# Nanobody design against a Chitinophagaceae response regulatory domain-containing protein

The target is a response regulatory domain-containing protein from Chitinophagaceae: MQFSGHSKRLILLAEDDIDDQELLENAFSEIDPTWQLVCIPNGRKFIKYLESIEDKELPVLMILDYNIPELTGVEIVEELNDQSRYLGIPKIIWSTSSSPVFKARSIELGVVDYITKPSDLASFLTIAKYMLSFVKEA

Our starting nanobody, numbered sequentially along its chain: QVQLVESGGGLVQAEGSLRLSCLVSGDLFAFAALGWYRQAPGKQREFVARILMSDTASYADSVRGRFTISKDNSKKTLYLQMGSLQPEDTAVYYCRLGILLSYWGQGTQVTVSS

The predicted pose of the binder on its target:
């Protein structure tokens, strides 16, 4: 049980593709409907959302599409890394690209993993389970 | 169901090498964090190495530079190449597949004689 003043089941998603948003929402709900997914389709708005909430409202996981408007997923991580408030929150970058350069850059910035978006709908449930494996529920 | 079968353990002299393998059944191999853990007699199981979906590897400090984790998705096999082995590396080595739940193999014994 997480009663330390953080949101115990909030996942924050930077993603502008409506289909990907819905597929992840459905997958998390299927695993456990108490997971709360907040989707923000713009990198700058993602940062502003975080600035608008208190530490106890911070997400337990961030999932960042590599390509979203205004700030890319990597650029979001770069801005968050300047602030100790966000360093303990696991961050995943996910992308349609399997580029080794994108993977290496993302890992260098301290994301917990880089995930290539699946091409088949059946894999979204398995991917969501994998993403949740990084949540620190201590 | 997912089954993990380790192999490649045995008796080896100090400074020697061994390669462990873990064959994983089922379709979860490509979508999981895969790892090696070890347990020496009278001690708690400890982390050795982990490889992620992205192929990013991480290691315990005690084995960094001596051990290399790798995987072959086509063979659904996880590997641990162990070099410069020391008596302190003596343990049962376990393969782990991690997604939401953890799946473990039965372990393979590695014994390093001085």

Every structure and binding effect we discuss is computed, and none is measured.

## Step 1: M53R

We begin in the binder's CDR2 with M53R, which is predicted to be strongly deleterious. In the parent, our best design so far, M53 rests against target I127 and Y130, while its backbone hydrogen-bonds to target D113 and Y130. With arginine, the nanobody has no reliable placement. A charged group is probably a poor match for this largely nonpolar patch.

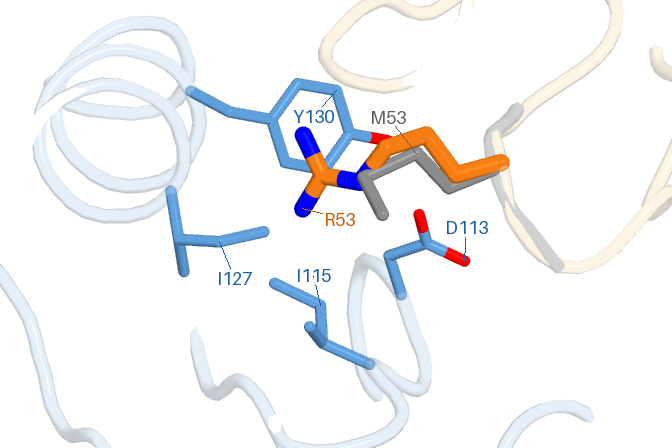
M53R is overlaid on the parent's pose, with the old side chain gray, the new one orange, and target D113, I115, I127 and Y130 blue. These views use one predicted model apiece and draw its polar contacts as dashes; the text follows the consensus of the predictions, so the two can differ.

## Step 2: G98H

Over in CDR3, G98H is inferior by the score, so we keep the parent. The glycine has no consistent contact with the target, and the histidine variant cannot be positioned with confidence. Adding a ring might restrict the loop's shape in this sequence, but the contacts offer no explanation.

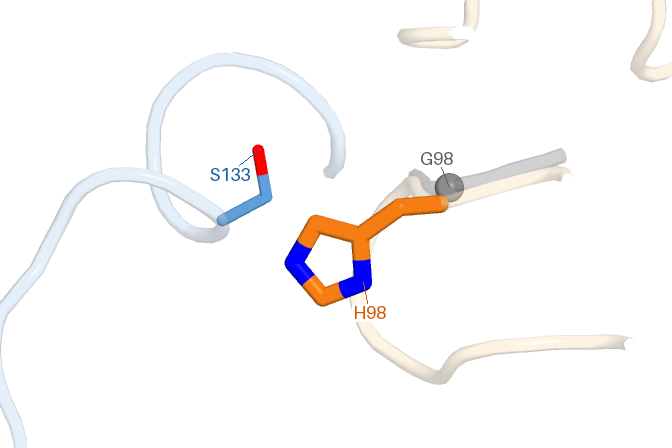
G98H is shown with target S133.

## Step 3: L52S

The CDR2 replacement L52S scores as far inferior. The parent's leucine lies against D113, on a strand of the target, whereas serine leaves the binding mode uncertain. Serine is small and polar, so we can infer that it gives up useful nonpolar bulk, even though the neighbour here is an aspartate.

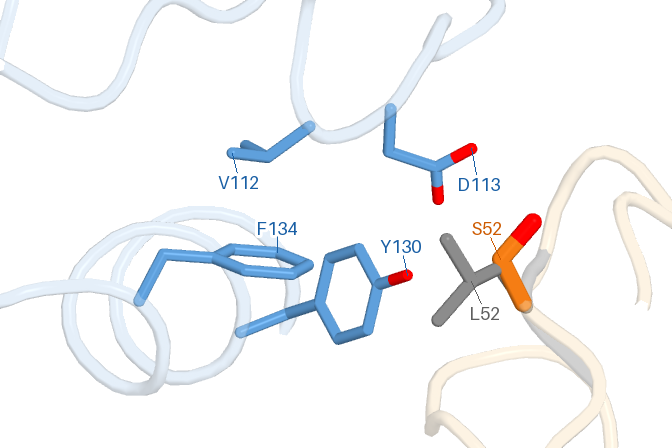
L52S is superimposed on the parent's pose beside target V112, D113, Y130 and F134.

## Step 4: A32G

In CDR1, A32G is predicted to be neutral. Alanine only grazes target Y130, and glycine does the same, which suggests that the methyl group contributes little. Elsewhere, binder I99 gains a backbone hydrogen bond to target S133, without an overall benefit. We keep alanine.

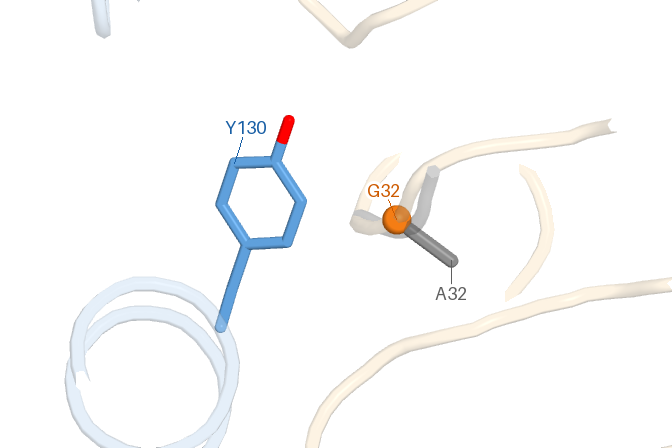
A32G appears next to target Y130.

## Step 5: M53L

What about M53L? It is far inferior by the score. Methionine's fit against target I127 and Y130 gives way to an uncertain arrangement of the two proteins. Leucine is hydrophobic too, so that property alone seems insufficient. Methionine's flexible, unbranched chain may follow this surface in a way that a branched one cannot.

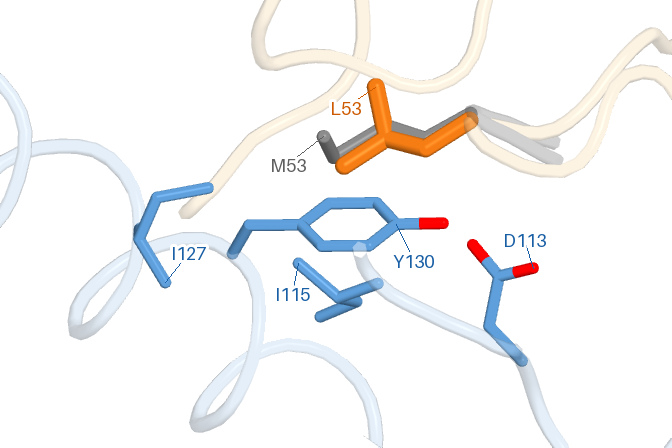
M53L is drawn with target D113, I115, I127 and Y130.

## Step 6: S54Q

One position along, S54Q is predicted to be highly deleterious. The parent's serine hydrogen-bonds to target D113 through both backbone and side chain, and sits against target Y114. No dependable complex emerges with glutamine. It can form hydrogen bonds too, but its polar group probably reaches too far for this close approach to the strand.

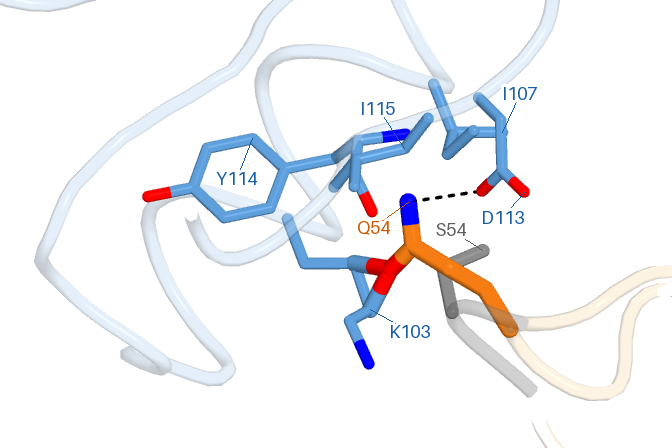
S54Q is seen among target K103, I107, D113, Y114 and I115.

## Step 7: S54A

At the same position, S54A proves far inferior by the score, and its placement is also unreliable. Alanine should fit wherever serine does, so crowding is an unlikely cause. What it lacks is the hydroxyl, which points to the side-chain hydrogen bond with target D113 as important.

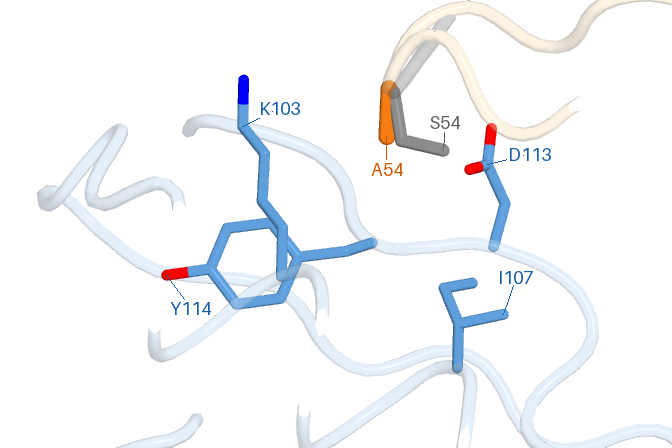
S54A is laid over the parent's pose near target K103, I107, D113 and Y114.

## Step 8: L52M

Next comes L52M, and the prediction is neutral. Methionine preserves leucine's contact with target D113 and also reaches target F134. This position apparently accepts another sizeable hydrophobic side chain, but the added contact brings no clear advantage, and leucine stays.

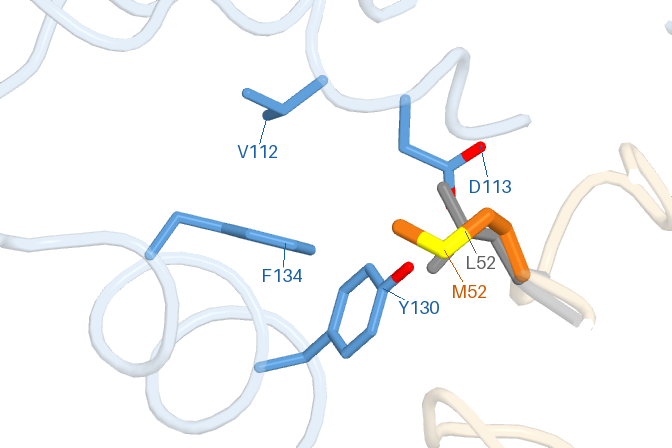
L52M is pictured with target V112, D113, Y130 and F134.

## Step 9: L52K

By the score, L52K is far inferior to the parent. Because leucine touches target D113, we might imagine a salt bridge from lysine, yet no convincing bound arrangement appears. Lysine is roughly as long as the tolerated methionine, so the likelier problem is a charge near nonpolar target residues such as F134.

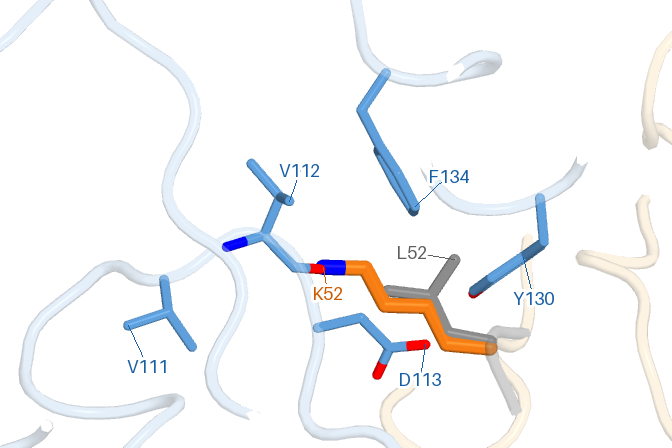
L52K is overlaid on the parent's pose with target V111, V112, D113, Y130 and F134.

## Step 10: I99V

Back in CDR3, I99V scores about level with the parent. Isoleucine lies along a target helix, touching T126, K129 and Y130. The shorter valine keeps the latter two, loses T126, and gains a backbone hydrogen bond to target S133. These changes may offset each other, and valine is not adopted.

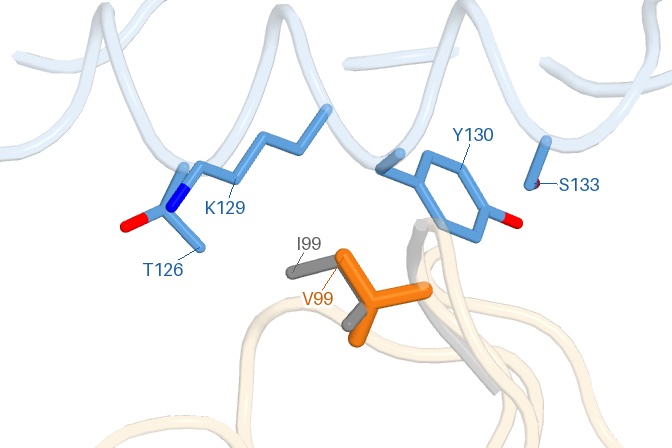
I99V is shown beside target T126, K129, Y130 and S133.

## Step 11: L101D

Further along CDR3, L101D is predicted to be beneficial, and this design becomes the parent. Neither leucine nor aspartate makes lasting contact with the target, and binder I99 actually loses its contact with target T126. The contacts therefore don't explain the gain. Aspartate might suit an exposed position or shift the loop's preferred shape, but that is conjecture.

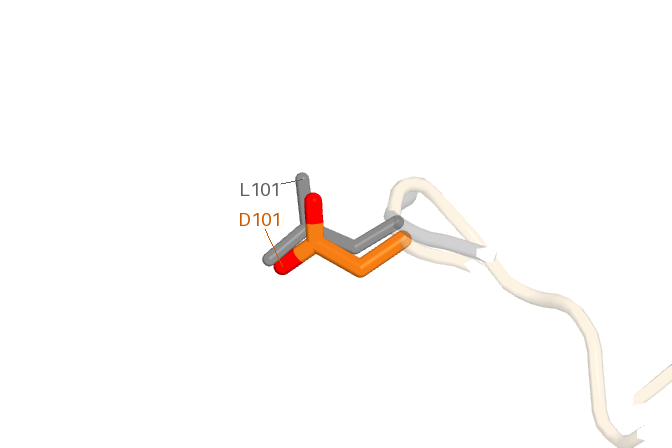
L101D is shown with no target residue near enough to draw.

## Step 12: G98H

On the parent carrying D101, G98H is predicted to be neutral. Glycine now brushes target Y130, and histidine lightly touches both Y130 and S133. We keep glycine, but notice that the penalty from step 2 has gone. The backgrounds differ only at binder position 101, which suggests that these loop positions influence each other.

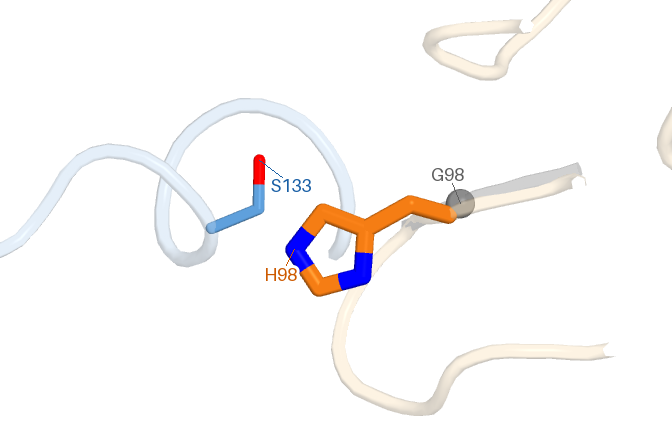
G98H is drawn alongside target S133.

## Step 13: I99N

The replacement I99N is superior by the score, and we carry it forward with L101D. In this parent, isoleucine leans only on target K129. Asparagine contacts both K129 and Y130 and makes a backbone hydrogen bond to target S133. Valine made that bond without benefit in an earlier background, so it may be only part of the reason. A polar amide may also sit more comfortably beside the helix's lysine and serine.

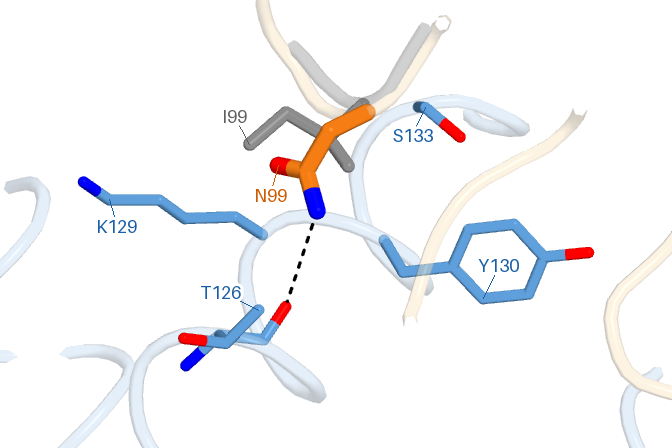
I99N appears with target T126, K129, Y130 and S133.

## Step 14: S54T

Returning to CDR2, we find S54T predicted to be strongly deleterious. Serine hydrogen-bonds to target D113 and touches target Y114, while the threonine variant has no well-defined placement. Threonine retains a hydroxyl, so its extra methyl group probably crowds the site or turns that hydroxyl away from its partner.

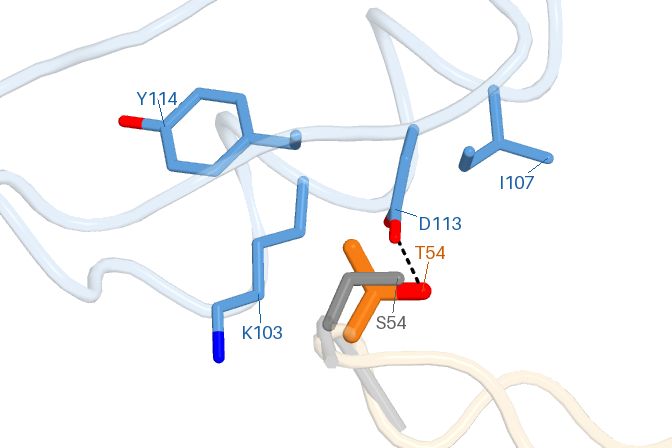
S54T is pictured among target K103, I107, D113 and Y114.

## Step 15: M53W

With M53W, the design is far inferior by the score. Tryptophan keeps the backbone hydrogen bonds to target D113 and Y130 and still lies against Y130, but exchanges target I127 for Y114, I115 and T116. Meanwhile, binder S54 loses its contact with target Y114. The large ring plausibly disturbs its neighbour's fit, so touching more of the target need not help.

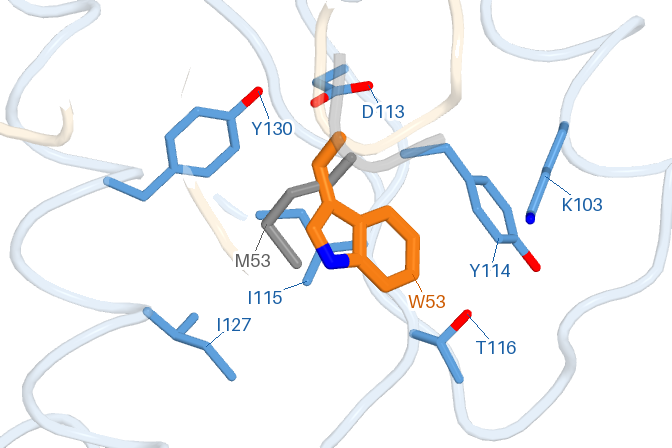
M53W is shown with target K103, D113, Y114, I115, T116, I127 and Y130.

## Step 16: S54I

For S54I, the predicted effect is severely deleterious. Serine's contacts with target D113 and Y114 give way to a complex too uncertain to interpret. Isoleucine removes the hydroxyl and adds branched bulk, probably combining the problems we inferred for alanine and threonine. The parent stands.

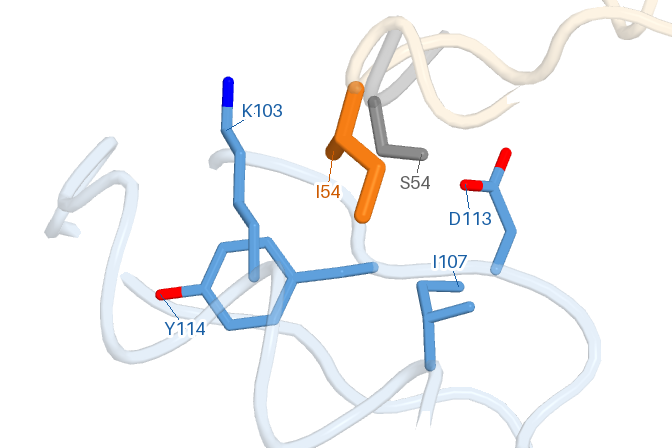
S54I is seen beside target K103, I107, D113 and Y114.

## Step 17: G98H

On the parent carrying N99 and D101, G98H is superior by the score, and we keep it. Glycine skims target Y130, and histidine skims Y130 and S133, just as in step 12, so these faint contacts don't account for the gain. The new circumstance is asparagine next door, which may help the loop accommodate histidine.

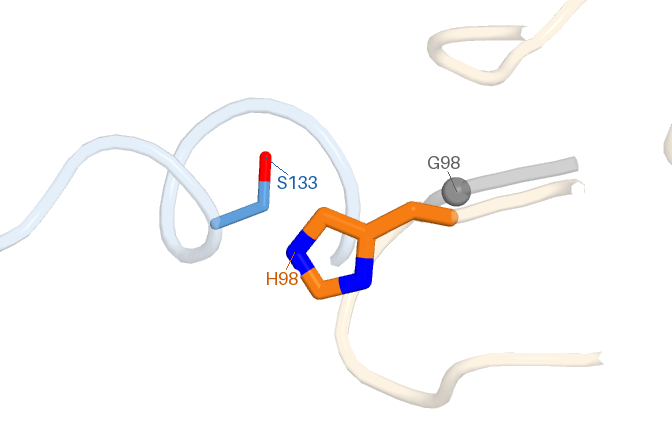
G98H appears near target S133.

## The resulting design and what this target wants

Our best design carries G98H, I99N and L101D: QVQLVESGGGLVQAEGSLRLSCLVSGDLFAFAALGWYRQAPGKQREFVARILMSDTASYADSVRGRFTISKDNSKKTLYLQMGSLQPEDTAVYYCRLHNLDSYWGQGTQVTVSS

It is far superior to the starting nanobody by the score, although confidence in its predicted interface is only moderate.

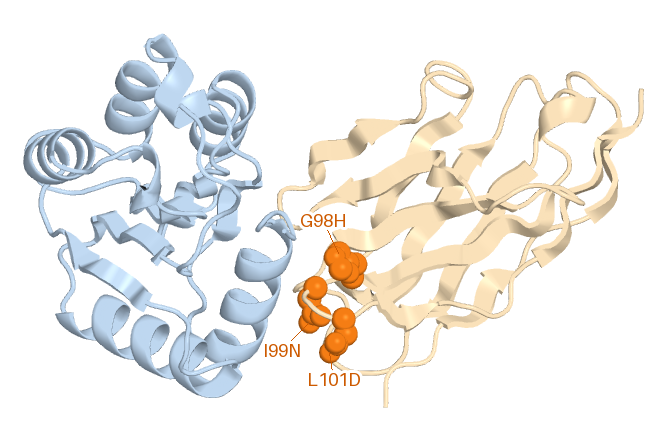
The whole final complex shows the target in pale blue and the binder in pale orange, with the G98H, I99N and L101D side chains as orange spheres.

So what do the predictions favor? First, they favor a closely fitted CDR2 against the target strand bearing D113 and Y114. Binder position 52 does best with a sizeable hydrophobic residue, either leucine or methionine. At 53 they prefer methionine, which rests on target Y130 while its backbone hydrogen-bonds to D113 and Y130. At 54 they prefer serine, apparently for its small size and the hydroxyl it offers D113.

Second, the favored design covers the target's helices. Binder F31 meets target S123, T126 and I127, binder L100 meets target K129 and L132, and binder T56 meets target I107. These positions were never varied, so their preferences remain open. In CDR3, the predictions favor a more polar loop, with N99 against target K129, Y130 and S133, and D101 making no steady contact. H98 is favored only once both are present, so a replacement is worth revisiting when its neighbours change.

Finally, the predictions argue against positive charge at binder positions 52 and 53, serine at 52, leucine or tryptophan at 53, and either enlarging S54 or removing its hydroxyl. They favor preserving the CDR2 fit and seeking gains in CDR3.